Client: The target is a general stress protein from Burkholderiales. What is its binding site like?

Target sequence: MTASNDHQKLFDLIKETRFGMFVHRHHDGLLHSHPLTTQNKSIDEGATLYFFVPKDGEIVRNVAADNAVNVSYANPDKDSYVSIAGRASLLEDQAKKEELFTPMAKAWFPAGVTDPNLGLLTVHIDNAEFWDVDDSKMVQIFKMMKAAVTGDTPKDMGEHKKLNIG

Starting 80-residue minibinder: GEEERRQRTLASMRKARENARALVEEAKRAGDYDLAEQYAQEFWVQAVSLMGDDPEKRAVAEAGLRDLQQMIREKEEAQR

Consultant: The target offers strand residues such as Phe19 and Pro35, a helical patch including Met104 and Trp108, and loop residues such as Arg18. The binder's first two helices lie against them. Every structure and binding effect here is computed, not measured.

Client: The first mutant combines S12R, Q41E, F43H and L68Y. Binder Ser12 grazes target Trp108, Gln41 hydrogen-bonds to target Arg18 and touches Phe19, Phe43 rests on target Met104 and Trp108, and Leu68 has no steady contact. Would it outcompete the starting design?

Consultant: Yes, it is predicted to, and it becomes the parent, the best design so far, on which mutants are built. Binder Arg12 and Glu41 form salt bridges with target Asp56 and Arg18 respectively, His43 keeps the old contacts, and Tyr68 adds none. The charge pairs probably help, though no mutation is isolated.

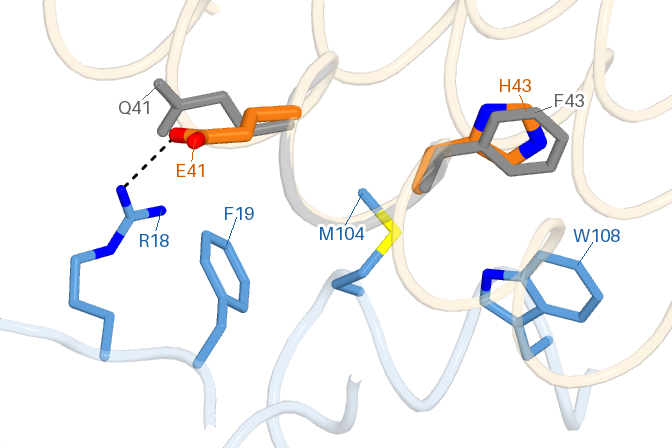
Q41E and F43H by target Arg18, Phe19, Met104 and Trp108, with old side chains gray, new ones orange and target residues blue. Dashes in these pictures mark polar contacts in a single prediction; the text goes by what most predictions agree on, which may be fewer bonds.

Client: Next come R12L, E41I, E42D and S49E. Binder Arg12 and Glu41 hold those bridges, Glu42 touches target Met104, and Ser49 skims target His34, Pro35 and Leu36. Is affinity lost or gained?

Consultant: Predicted affinity falls sharply. No reliable pose emerges, so blaming the removed bridges is only an inference.

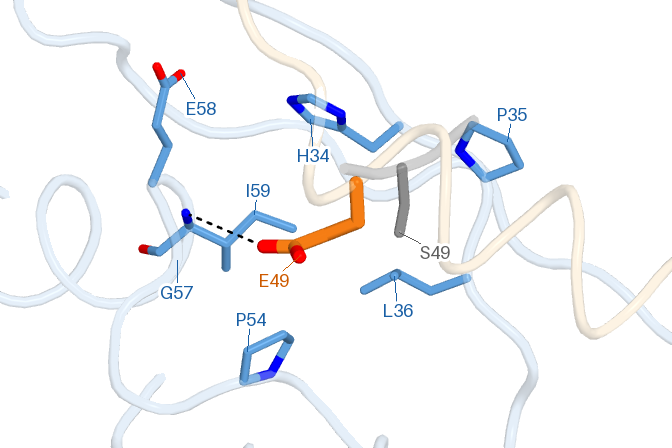
S49E near target His34, Pro35 and Leu36.

Client: True or false: E41R with S49T, changing the partner of target Arg18 and that lightly touching serine, weakens binding.

Consultant: True, it is modelled as much weaker. Binder Thr49 contacts target His34 and Leu36 and hydrogen-bonds to the Pro35 backbone, but binder Arg41 keeps only target Phe19. Turning an attractive charge into a like charge probably outweighs the additions.

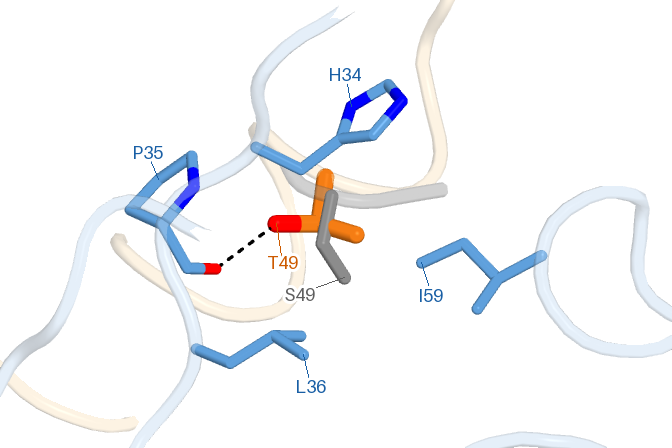
S49T beside target His34, Pro35 and Leu36.

Client: Binder Ala16 sits against target Trp108, and Glu41 pairs with target Arg18. Do A16S and E41Y favour complex formation?

Consultant: It is strongly disfavoured in the prediction, with no trustworthy pose. Either the missing charge or a hydroxyl against the tryptophan could be responsible.

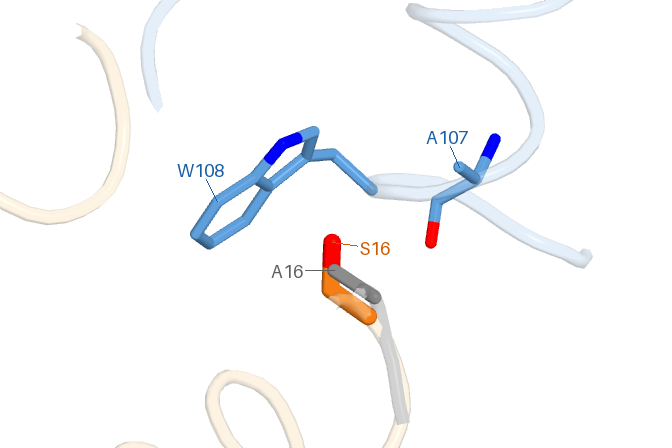
A16S by target Ala107 and Trp108.

Client: Consider M13E, Q38S, E41F and S49M. Binder Met13 leans on target Trp108, Gln38 brushes target Arg18, and Glu41 and Ser49 sit as before. Should this set be avoided?

Consultant: Yes, computed binding drops steeply. Binder Met49 reaches target His34, Leu36 and Ile59, but Glu13 scarcely meets target Trp108, Ser38 loses contact, and Phe41 touches target Arg18 and Phe19 without a bridge. Binder Arg8 also loses its bridge to target Asp56. Added packing apparently cannot repay those losses.

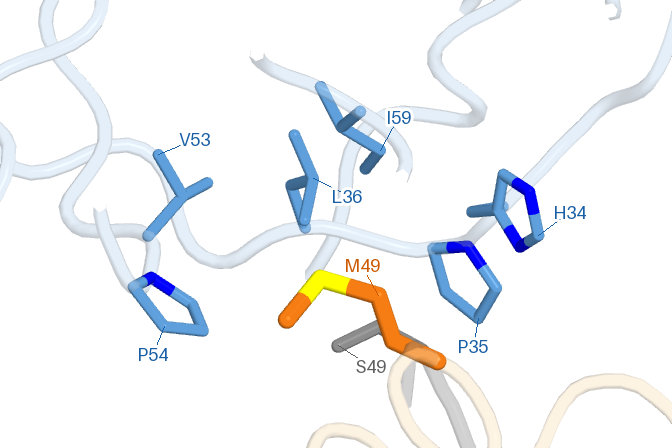
S49M among target His34, Leu36 and Ile59.

Client: Assume A16M and S49M are introduced, enlarging the small residues facing target Trp108 and Pro35. Is binding predicted to drop?

Consultant: Yes, it is predicted to drop greatly, even with binder Glu41 intact. The pose is uncertain, but crowding is plausible.

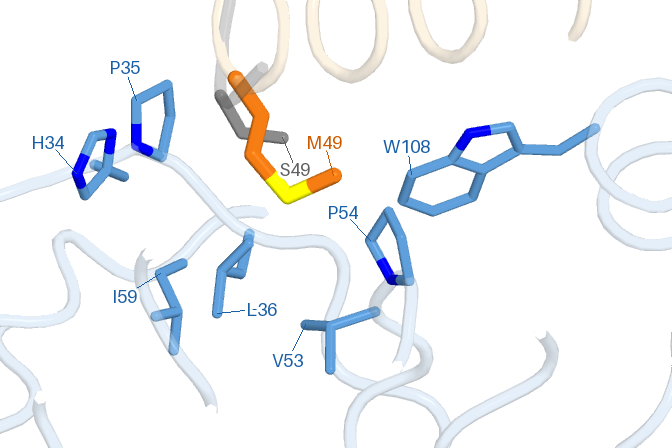
S49M near target His34, Leu36 and Pro54.

Client: Would R12Y, M13K, E42K and S49E outcompete the parent? The old residues meet target Asp56, Trp108, Met104 and, lightly, the Pro35 strand, respectively.

Consultant: No, the mutant is expected to lose heavily, and it has no dependable pose. Four simultaneous charge changes obscure the cause.

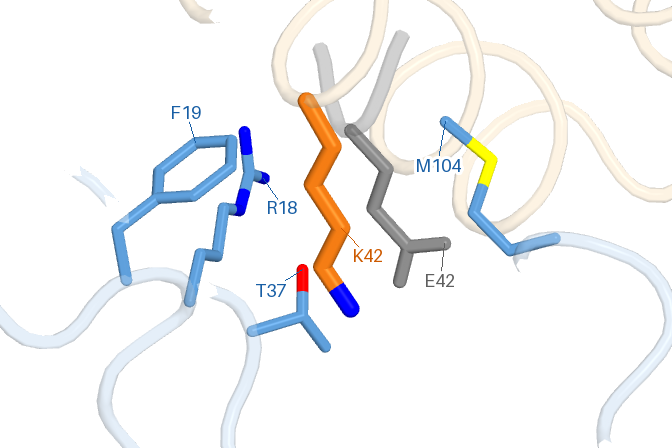
E42K by target Arg18, Phe19 and Met104.

Client: Binder Asn19 hydrogen-bonds to the backbone of target Ala107, and Ala47 abuts target Trp108. Do N19G and A47G gain or lose affinity?

Consultant: They lose predicted affinity. Both glycines hardly reach those partners, and glycine may also loosen the helices.

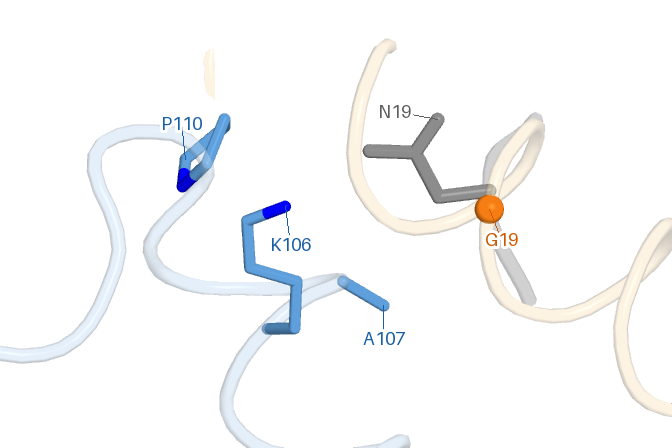
N19G beside target Lys106, Ala107 and Pro110.

Client: True or false: E42L and A47S, replacing residues against target Met104 and Trp108, make a weaker binder.

Consultant: True, far weaker by prediction. Yet binder Leu42 touches target Phe19, Thr37 and Met104, and Ser47 still meets target Trp108, so the contacts don't explain it. Losing an acid near target Arg18 may matter.

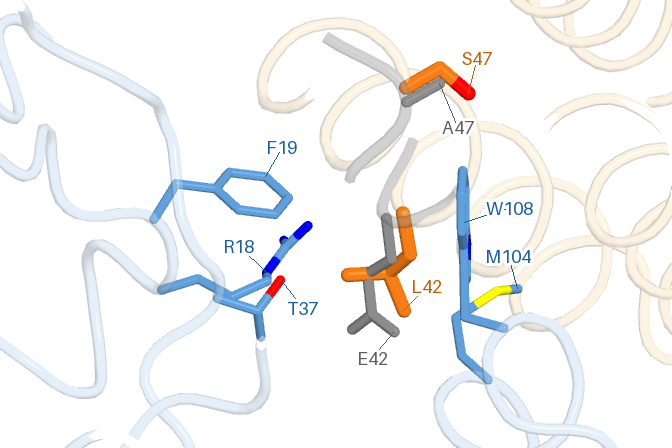
E42L and A47S with target Phe19, Thr37, Met104 and Trp108.

Client: Binder Arg12 bridges to target Asp56, and Met13 lies on target Trp108. Is the complex favoured or disfavoured by R12L and M13R?

Consultant: Disfavoured, as modelled. Binder Arg13 retains target Trp108, but Leu12 has no steady partner, and Arg8 also releases target Asp56. The lost bridges are a likely cost.

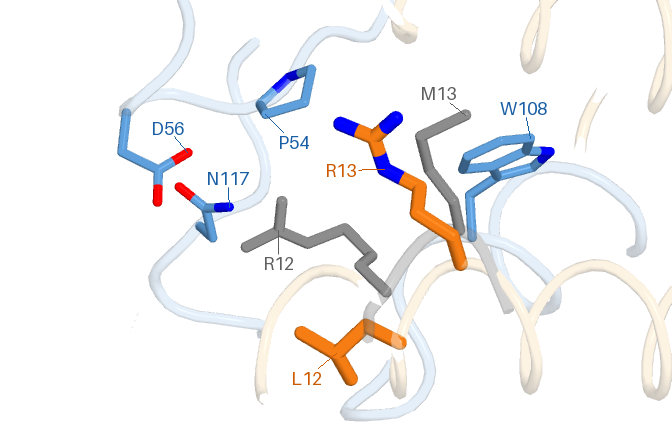
R12L and M13R near target Asp56 and Trp108.

Client: Should R8K with V45A be avoided? Binder Arg8 pairs with target Asp56, while Val45 covers target Phe19 and Pro35.

Consultant: Yes, expected binding drops. Binder Lys8 makes no lasting contact, while Ala45 keeps both neighbours with less nonpolar surface. Either could contribute.

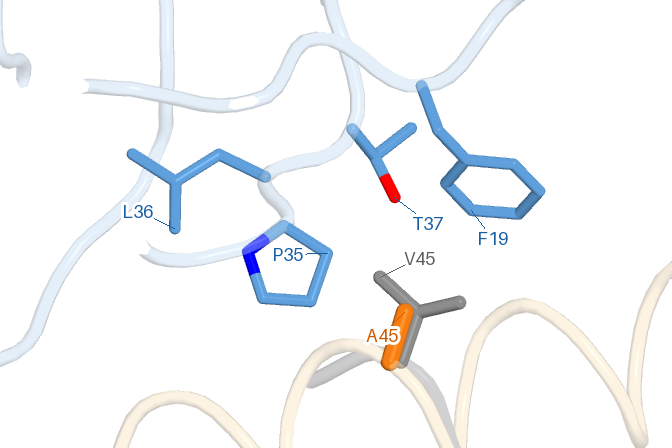
V45A against target Phe19 and Pro35.

Client: Assume R12E and S49W, replacing a partner of target Asp56 and the serine skimming target Pro35. Does predicted binding fall?

Consultant: Yes, the predicted fall is large, without a credible pose. Binder Glu12 might repel target Asp56, and tryptophan may not fit.

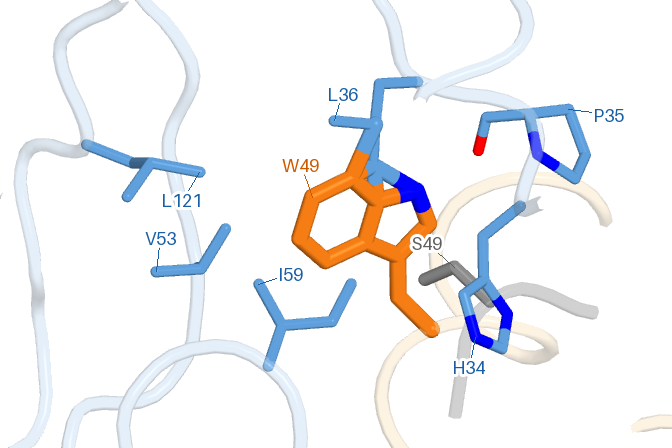
S49W among target His34, Leu36 and Ile59.

Client: Binder His43 contacts target Met104 and Trp108, and Gln46 also meets that tryptophan. Would H43F with Q46M outcompete the parent?

Consultant: Yes, the prediction says it would, making it the new parent. The restored Phe43 and new Met46 keep the same target partners. Less polar side chains plausibly suit this hydrophobic patch, though neither earns the credit alone.

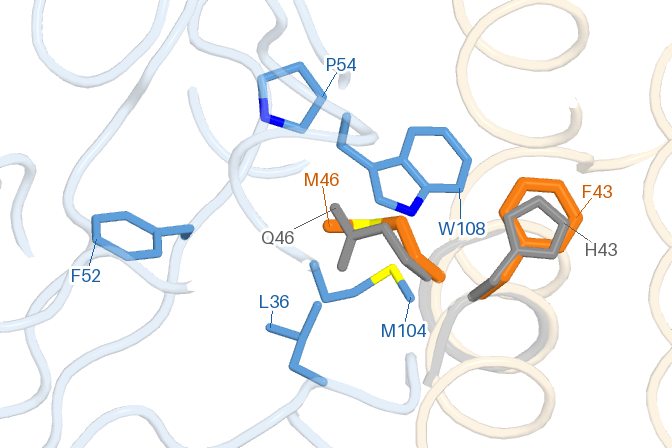
H43F and Q46M by target Met104 and Trp108.

Client: Binder Leu50 rests on target Pro54 and Trp108, while Tyr68, on the third helix, has no steady contact. Do L50F and Y68L lose or gain affinity?

Consultant: They gain predicted affinity, and both are carried forward. Binder Phe50 adds target Phe109, and Met46 gains target Phe52. Binder Arg12 trades target Asp56 for Asp115 and hydrogen-bonds to the Trp108 backbone. A fuller aromatic cluster is a likely reason, though restoring binder Leu68 may contribute.

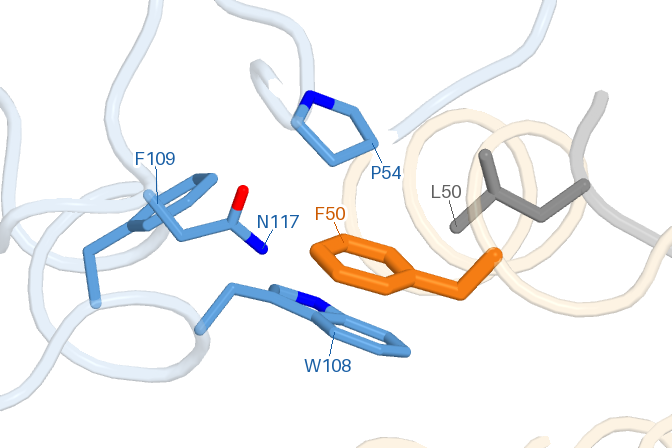
L50F with target Pro54, Trp108 and Phe109.

Client: Binder Tyr39 covers target Pro103 and Met104, and Glu42 now bridges to target Arg18 while touching Phe19 and Met104. True or false: Y39V with E42V weakens binding.

Consultant: True, computed binding is much weaker. Both valines keep only target Met104, which loses contact with binder Ala20 and Phe43. Short, branched valine probably lacks the reach, and it cannot form the bridge.

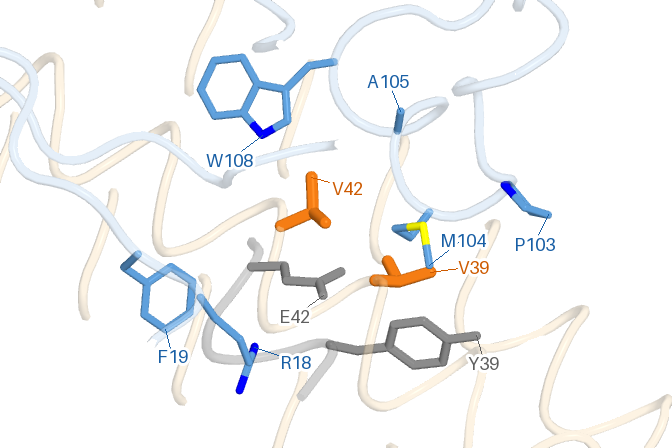
E42V and Y39V near target Arg18, Pro103 and Met104.

Client: Binder Ala16 still adjoins target Trp108, and Gln38 lies against target Arg18. Do A16S and Q38E favour the complex?

Consultant: It is predicted to be strongly disfavoured. Both contacts persist, and binder Ser16 even adds a hydrogen bond to the backbone of target Ala107, so the contacts offer no explanation. Burying a hydroxyl may be costly.

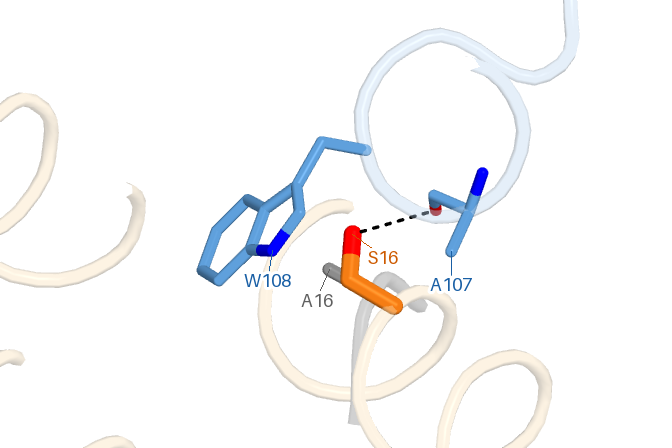
A16S beside target Ala107 and Trp108.

Client: Should I avoid L23F, Y39K, V45K and M46Q? Binder Leu23 and Tyr39 cover target Pro103 and Met104, Val45 meets target Phe19, Pro35 and Leu36, and Met46 meets target Phe52, Trp108 and Phe109.

Consultant: Yes, modelled binding plunges, leaving no convincing pose. Lysines facing nonpolar surfaces are a plausible cause.

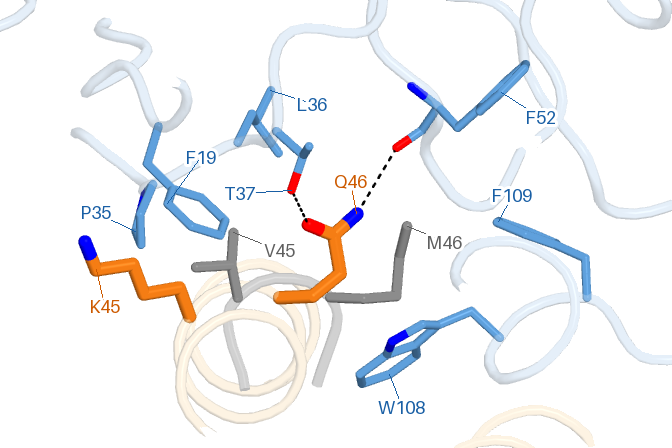
V45K and M46Q by target Phe19, Pro35, Phe52 and Trp108.

Client: Which design is best overall?

Consultant: The parent carrying S12R, Q41E, Q46M and L50F, with binder positions 43 and 68 back to their original residues. It has a confidently modelled interface and is predicted to bind far better than the start.

Its sequence: GEEERRQRTLARMRKARENARALVEEAKRAGDYDLAEQYAEEFWVMAVSFMGDDPEKRAVAEAGLRDLQQMIREKEEAQR

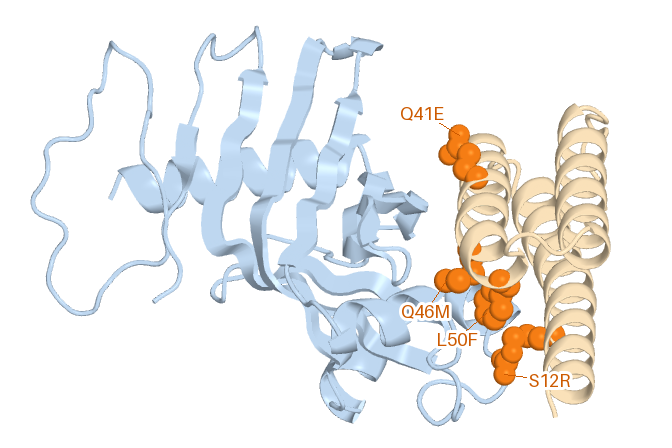
The final complex, with the target pale blue, the binder pale orange and side chains differing from the start as orange spheres.

Client: What does this target want from a binder?

Consultant: The predictions favour a nonpolar centre edged with complementary charges. Binder Met13, Phe43, Met46 and Phe50 surround target Trp108, alongside small Ala16 and Ala47. Binder Leu23 and Tyr39 cover target Pro103 and Met104, while Val45 covers target Phe19 and Pro35. At the edges, they favour binder Glu41 and Glu42 for target Arg18, binder Arg12 for a target aspartate, and binder Asn19 for the target backbone.

They argue against removing those charges, placing polar residues or glycine in the centre, and enlarging binder Ser49. Because the mutations come in groups, each single-position rule remains an inference.